Student: The target is a bacterial replication protein: MTGGFPELLAHPGVDEVCELQARFGIMAFHGGNLERTTDVIAGEVAARTGASLYAVIQHAPLREHVPSITIRPEHSASLREFFEHVHTVIAVHGYGRETQFWNVLLGGRNRQLAGHLAGHLRAALPDAFGVVDDLDEIPRGLRGLHEDNPVNLPSNTGVQLELPPTIRWNKEARNWSDHEGTPRAPQVDTLIDALVGAVDTWPDR

The starting minibinder is: QEFNFSALNEFDSFEDVKFRATEFFEDMEHDDEGGSSDVLRILSSVKSKEEIKKAIKSDPLFRRLMLLFVDFDKKP

A model of the two together, with the target as the first chain:
């Protein structure tokens, strides 16, 4: 595919989801077959907390990467309305780097929200998982600090949540949690519960 | 790092190893610091477990990434 975000949204294999609720928003721009499980996590956190939801879901076999910093609110009426509505966001992403294979990374410009999320995640996740909210310890490409990154467009900016393969993979099923009928791994439920708790206790949500 | 070839016996067949590894690395492909695209290319070309073992022995990147795939049990 040779286009940007508008061209992606025009593909018949892509669903754009926008559900306006609270001023706190949960996003997954790379959902479905691209960064697997991320749209399911975003949707469940939004549903359980009353947060607004924006998700782009690519259905198999489609797997097109549109870089976050190229996505603009004017590319979609739904996206523009979403950003006019929310003031704080979490962007749910997946990543895979061998040096950070067990680490949940908390980027984005809202460092108070990042610290709040880190506290909840550290309390809930098994000890095997690291939680990294120190930007200097996050690989530069995953820090989510660019001013054009959608995570930073709301007035209070947000957190870029980068989920490692070890959270999202169901080892017993040998496939990605909630991907094409695959059962969800227990650690995904733990992650969702912690995120729900964090959003529910965030002031001004 | 050393690859424990007995880990491949935990899969039902060659096709199972190839399918599961392919599914695993496709998620990582767009954030390709570690060479997931190269691993996927090798996986698409192999025709047997013997060819997977040969690639593990001869390609350090393929070995490292296959180790990550089969061996993340070490961190429960």
């Amino acid at each position: 595919m040779t286009g940007g975000f508008p061209e992606l949204l025009a593909h018949p294999g892509v669903d754009e989801v926008c559900e306006l609720q609270a001023r706190f928003g949960i996003m997954a721009f790379h959902g479905g077959n691209l960064e697997r499980t991320t749209d399911v996590i975003a949707g469940e956190v939004a549903a359980r907390t009353g947060a607004s939801l924006y998700a782009v879901i690519q259905h198999a076999p489609l797997r097109e990467h549109v870089p976050s910093i190229t996505i603009r609110p004017e590319h979609s009426a739904s996206l523009r309305e979403f950003f006019e509505h929310v003031h704080t966001v979490i962007a749910v992403h997946g990543y895979g780097r061998e040096t950070q294979f067990w680490n949940v990374l908390l980027g984005g410009r809202n460092r108070q929200l990042a610290g709040h999320l880190a506290g909840h995640l550290r309390a809930a996740l098994p000890d095997a998982f690291g939680v990294v909210d120190d930007l200097d310890e996050i690989p530069r490409g995953l820090r989510g600090l660019h001013e054009d990154n959608p995570v930073n467009l709301p007035s209070n900016t947000g957190v870029q949540l980068e989920l490692p393969p070890t959270i999202r993979w169901n080892k017993e099923a040998r496939n990605w949690s909630d991907h094409e009928g695959t059962p969800r791994a227990p650690q995904v439920d733990t992650l969702i519960d912690a995120l729900v708790g964090a959003v529910d206790t965030w002031p001004d949500r | 790092q050393e690859f424990n070839f007995s880990a491949l016996n935990e899969f039902d067949s060659f096709e199972d190893v190839k399918f599961r590894a392919t599914e695993f690395f496709e998620d990582m492909e767009h954030d390709d610091e570690g060479g997931s695209s190269d691993v996927l290319r090798i996986l698409s070309s192999v025709k047997s477990k013997e060819e997977i073992k040969k690639a593990i022995k001869s390609d350090p990147l393929f070995r490292r990434l296959m180790l990550l795939f089969v061996d993340f049990d070490k961190k429960p």

Where do they meet?

Tutor: Mostly on target loops. Binder F24, in helix 2, lies against target F101, P165, W169 and W176, while nearby acidic residues pair with target R36, R63, R97 and R168. Helix 5 reaches target E98, F101 and W102. All structures and binding effects here are computed, not measured.

Student: What happens with D to E at position 31 and K to Q at position 75 of the binder?

Tutor: D31 forms a salt bridge with target R97, and K75 rests on target W102. Predicted binding is about unchanged, so the starting sequence remains the working design. Q75 keeps its contact, but E31 only grazes R97, suggesting that bridge is dispensable.

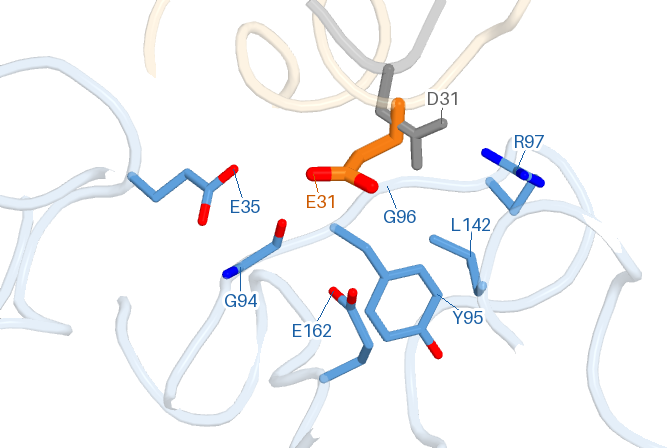
D to E at position 31 near target R97, with old side chains gray, new ones orange and target residues blue. The close-ups each come from a single predicted structure, whose polar contacts are dashed; the description keeps to bonds found in a majority of the models.

Student: And F to V at position 24, with D to E at position 73?

Tutor: F24 fills that hydrophobic patch, while D73 brushes target K171. The pair is predicted to weaken binding, and no reliable pose emerges. Valine is probably too small to replace the ring, though neither mutation is tested alone.

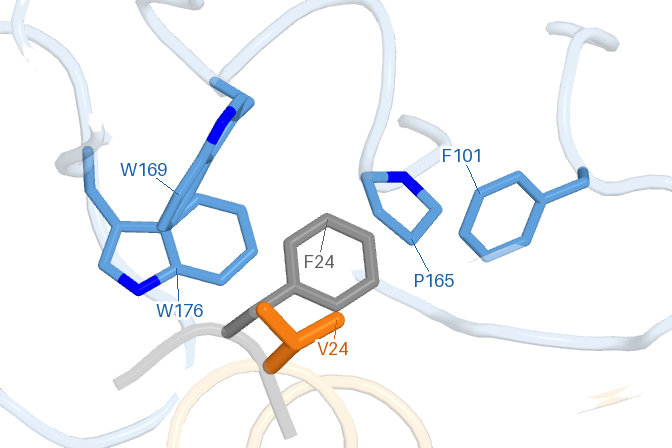
F to V at position 24, with target F101, P165, W169 and W176.

Student: What about E to S at position 23 and L to R at position 68?

Tutor: E23 pairs with target R36 and touches W169; L68 lies against target E98 and F101. This mutant is predicted to bind better and becomes the working design. S23 keeps the backbone hydrogen bonds to R36 and W176 and adds another bond to W176. R68 retains leucine's packing while forming a salt bridge with E98. Either added polar contact could explain the gain.

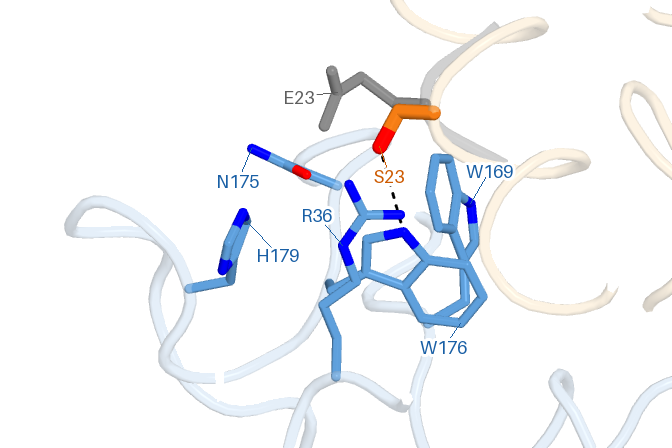
E to S at position 23, with target R36 and W176.

Student: How about E to D at position 10 and F to W at position 11?

Tutor: Both old residues hold target R174, E10 by a salt bridge and backbone hydrogen bond, F11 by packing. The result is a predicted loss. D10 lets go, W11 hardly reaches R174, and binder R20 sits near that like charge, so a looser hold on R174 may be responsible.

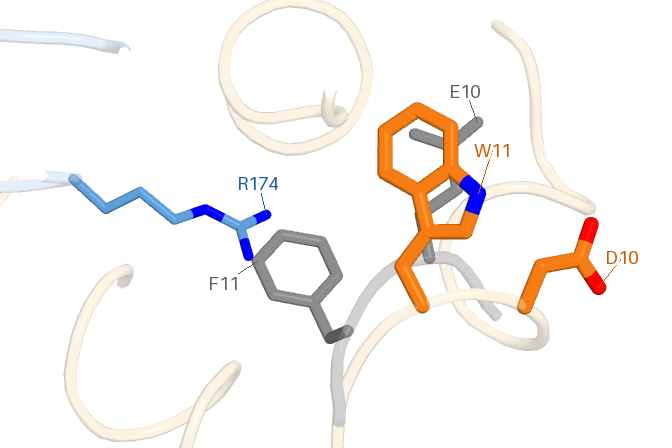
E to D at position 10 and F to W at position 11 by target R174, with the old binder overlaid on the new pose.

Student: Suppose we take R to K at position 68 and F to D at position 69?

Tutor: R68 contacts target E98 and F101, and F69 leans on target W169. Affinity is expected to fall sharply, with no dependable pose. Lysine keeps the charge, so the likelier cause is aspartate replacing a ring in hydrophobic surroundings.

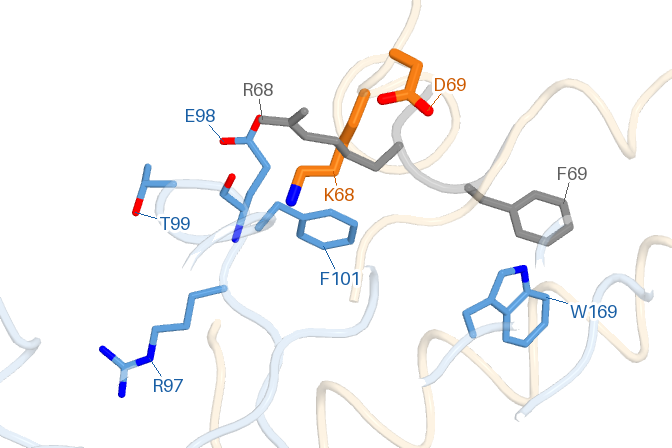
R to K at position 68 and F to D at position 69, overlaid on the earlier pose near target E98 and W169.

Student: What of E to A at position 26, D to N at position 27 and K to Y at position 75?

Tutor: E26 bridges to target R36, D27 to target R168, and K75 touches target W102 and A128. This is a far poorer predicted binder, lacking a trustworthy pose. Removing neighbouring negative charges plausibly leaves those arginines without partners.

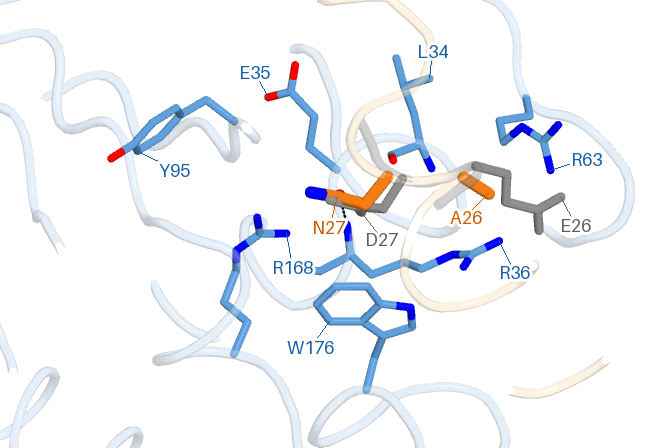
E to A at position 26 and D to N at position 27, with target R36, R63 and R168.

Student: And R to A at position 64, L to A at position 65 and K to L at position 74?

Tutor: R64 and L65 both press on target E98, R64 with a salt bridge; K74 skims target W102. Together the mutations are predicted to weaken binding greatly, and placement becomes uncertain. The alanines may strip away too much support around E98.

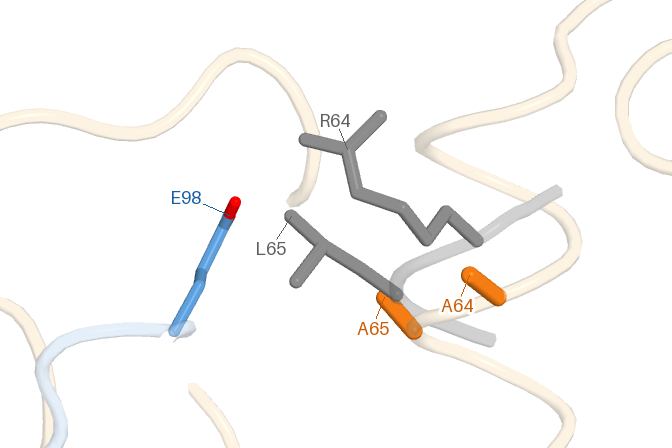
R to A at position 64 and L to A at position 65, beside target E98.

Student: What about E to L at position 26 with E to S at position 29?

Tutor: E26 pairs with target R36 and packs against R63, which E29 only brushes. The mutant is predicted to bind worse. S29 gains a hydrogen bond to R63, but L26 keeps only its backbone bond there. The lost R36 salt bridge probably outweighs the addition.

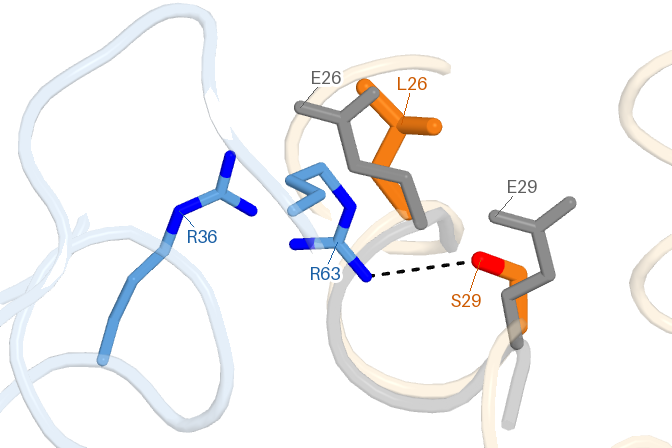
E to L at position 26 and E to S at position 29, with target R36 and R63.

Student: How do R to H at position 64 and F to E at position 72 fare?

Tutor: R64 pairs with target E98, and F72 covers target F101, T166 and W169. The combination is expected to reduce affinity. H64 scarcely reaches E98, and E72 merely grazes target W102. Losing either the salt bridge or the aromatic packing could account for it.

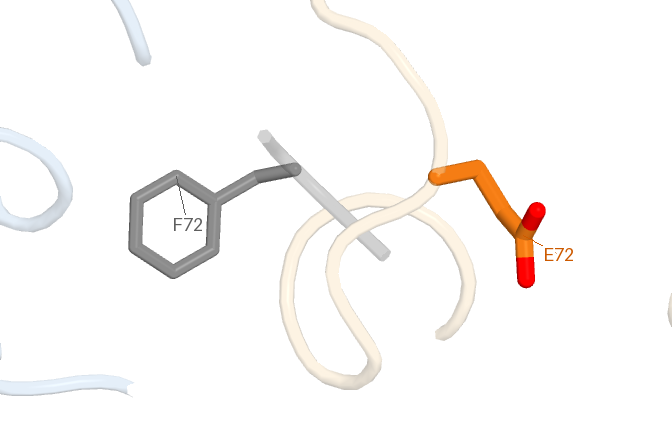
F to E at position 72, with the old binder overlaid on the new pose and no target residue close enough to draw.

Student: And R to D at position 20 with D to N at position 27?

Tutor: R20 hydrogen-bonds to the backbone of target R174. D27 bonds to the backbone of target R36 and pairs with R168. A large predicted loss follows, without a credible pose. Aspartate cannot donate R20's bond, and asparagine lacks D27's charge; both may matter.

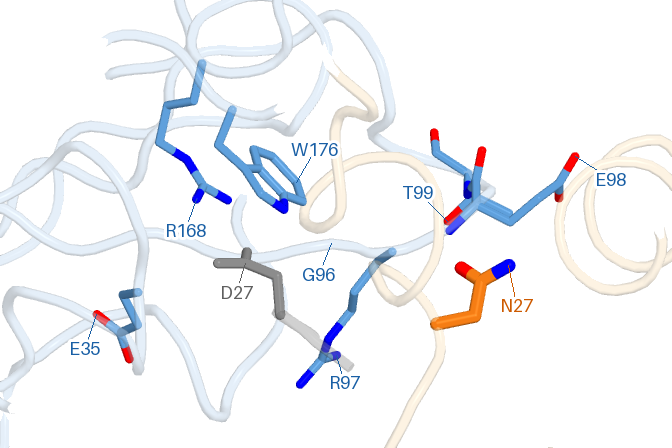
D to N at position 27, overlaid on the earlier pose near target R168 and W176.

Student: Consider R to Q at position 20, F to Q at position 24 and K to H at position 75.

Tutor: R20 holds target R174, F24 occupies the hydrophobic patch, and K75 meets target W102 and A128. This mutant is predicted to bind much worse and has no reliable placement. As with valine, losing the ring at 24 is a likely cause.

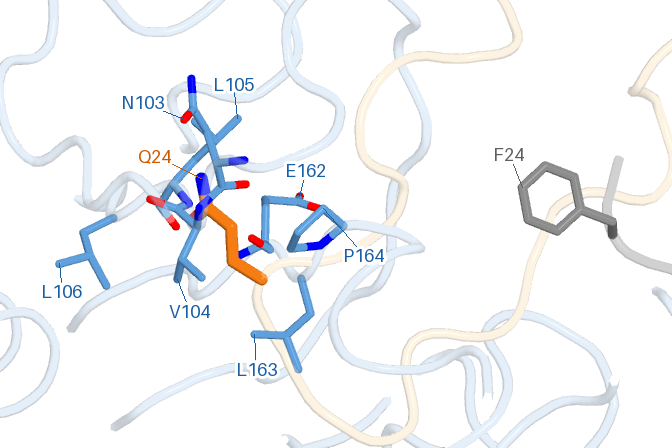
F to Q at position 24, overlaid on the earlier pose near target L163 and P164.

Student: What about D to T at position 27 and D to S at position 73?

Tutor: D27 engages target R36, R168 and W176, while D73 now pairs with target K171. The mutant is a poorer predicted binder. T27 keeps only the W176 packing, and S73 shifts to target R174. Every replacement of D27 so far accompanies a loss, which suggests its charge matters.

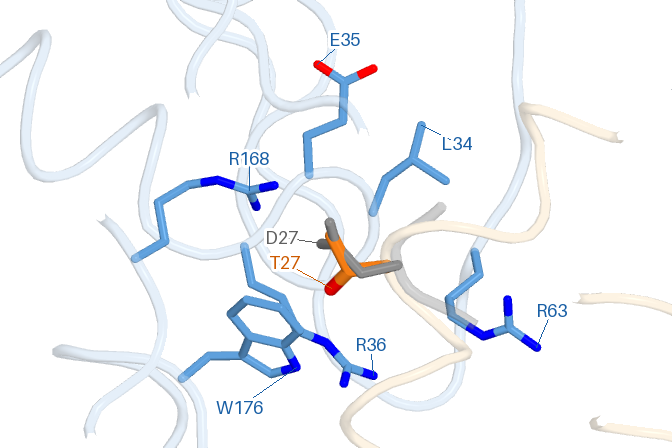
D to T at position 27, with target R36, R168 and W176.

Student: And F to W at position 11 with S to D at position 23?

Tutor: F11 rests on target R174, and S23 hydrogen-bonds to target R36 and W176. Predicted binding weakens markedly, leaving no convincing pose. Aspartate may fit poorly against W176, but the starting glutamate was also acidic, so charge alone is an unlikely explanation.

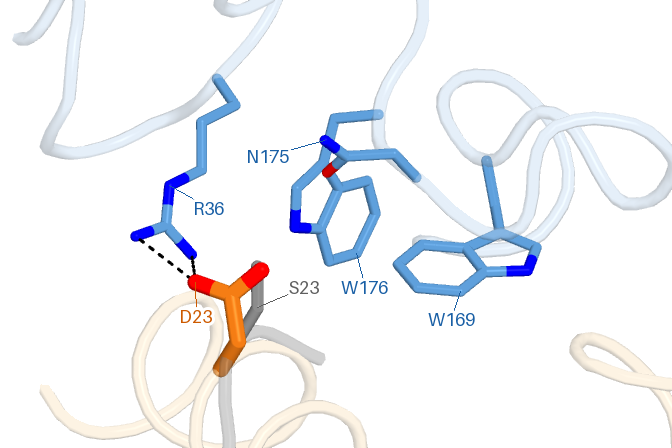
S to D at position 23, with target R36 and W176.

Student: How about H to F at position 30 and F to Y at position 72?

Tutor: H30 hydrogen-bonds to target E35 and touches H65; F72 covers target F101, T166 and W169. Predicted affinity holds about level, and the working design stays. F30 loses steady contact, while Y72 keeps the packing and extends it to target W102 and K171. Tyrosine seems tolerated, though opposing effects could be cancelling.

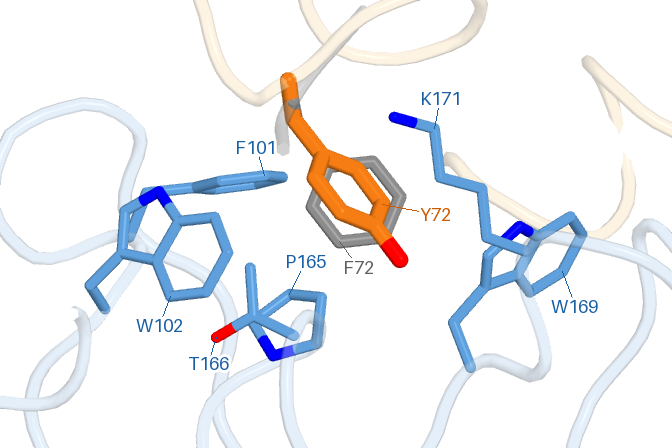
F to Y at position 72, with target F101, W102, T166, W169 and K171.

Student: What of D to Q at position 31, I to V at position 56 and D to N at position 73?

Tutor: D31 pairs with target R97 and D73 with target K171; I56 has no lasting target contact. The trio is predicted to strengthen binding and becomes the working design. Q31 bonds to the backbone of target G94 and packs against Y95. N73 hydrogen-bonds to target W169 and, through its backbone, R174. V56 stays uninvolved. Amides both donate and accept hydrogen bonds, which may suit these spots better than charge.

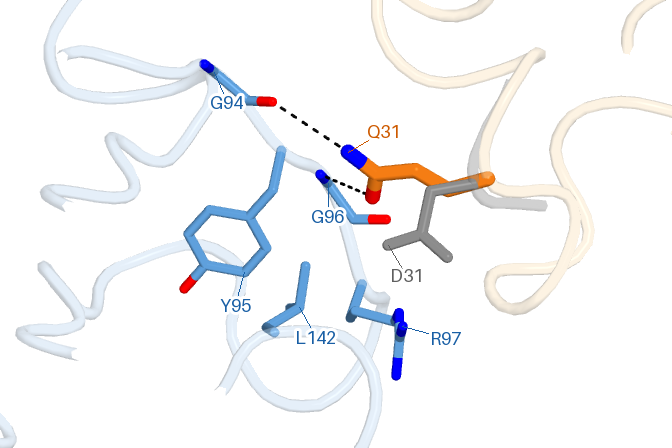
D to Q at position 31, with target G94, Y95 and R97.

Student: And F to W at position 11 with L to K at position 61?

Tutor: F11 lies on target R174, and L61 just brushes target E98. These mutations are expected to enhance affinity and join the working design. W11 packs on R174, while K61 makes no steady contact. A broader ring may suit arginine, but W11 also appeared in poorer predicted binders, and the contacts don't settle the cause.

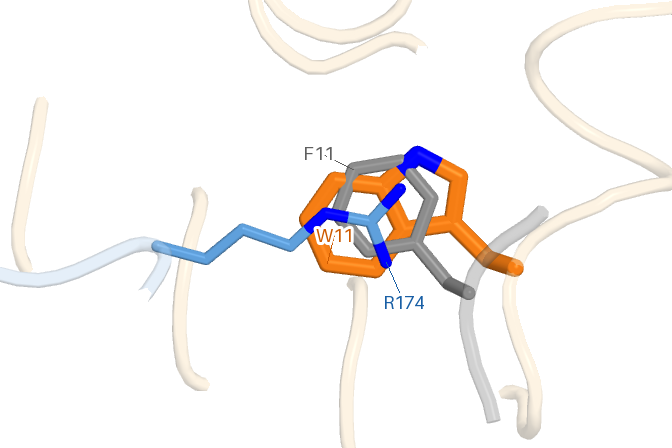
F to W at position 11, beside target R174.

Student: What about N to D at position 4, R to Q at position 20 and E to V at position 33?

Tutor: N4 has no stable target contact, R20 bonds to target R174's backbone, and E33 pairs with target R97. The outcome is a predicted loss. D4 remains uninvolved; Q20 and V33 still touch their partners but lose the hydrogen bond and salt bridge, respectively. Packing alone apparently cannot compensate.

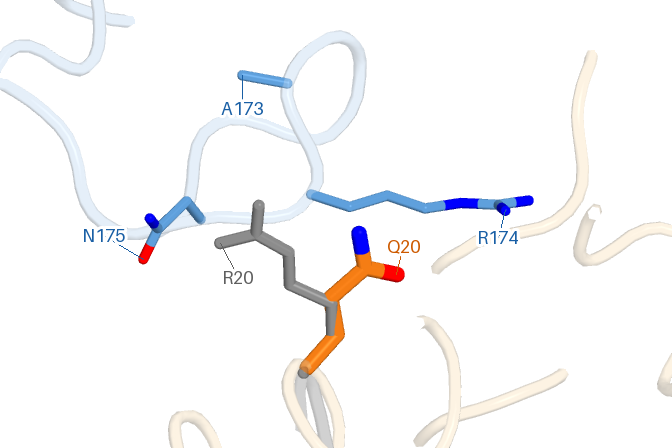
R to Q at position 20, with target R174 and N175.

Student: Which design is best overall?

Tutor: The working design carrying W11, S23, Q31, V56, K61, R68 and N73. It is predicted to bind far better than the start, with a confidently modelled interface: QEFNFSALNEWDSFEDVKFRATSFFEDMEHQDEGGSSDVLRILSSVKSKEEIKKAVKSDPKFRRLMLRFVDFNKKP

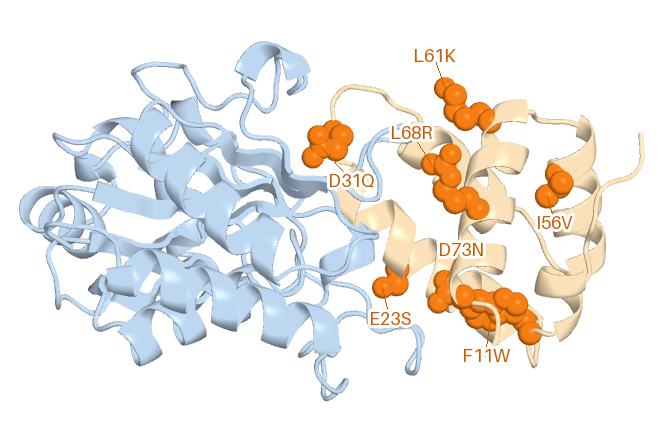
The final complex, with the target pale blue, the binder pale orange and changed side chains as orange spheres.

Student: So what does this target want?

Tutor: The predictions favor aromatic binder residues at 24, 69 and 72, covering the surface around target W169. They favor acids at 26 and 27 facing target R36 and R168, and probably at 33 facing R97. Arginines at 64 and 68, with L65, suit target E98 and F101. Target R174 is best met by arginine at 20, a ring at 11 and asparagine at 73, while serine at 23 and glutamine at 31 offer neutral polar contacts.

They disfavor small or polar replacements for those rings, removing the charges at 26 and 27, and shortening 20 or 64. Because the mutations come in groups, each single-position preference remains an inference.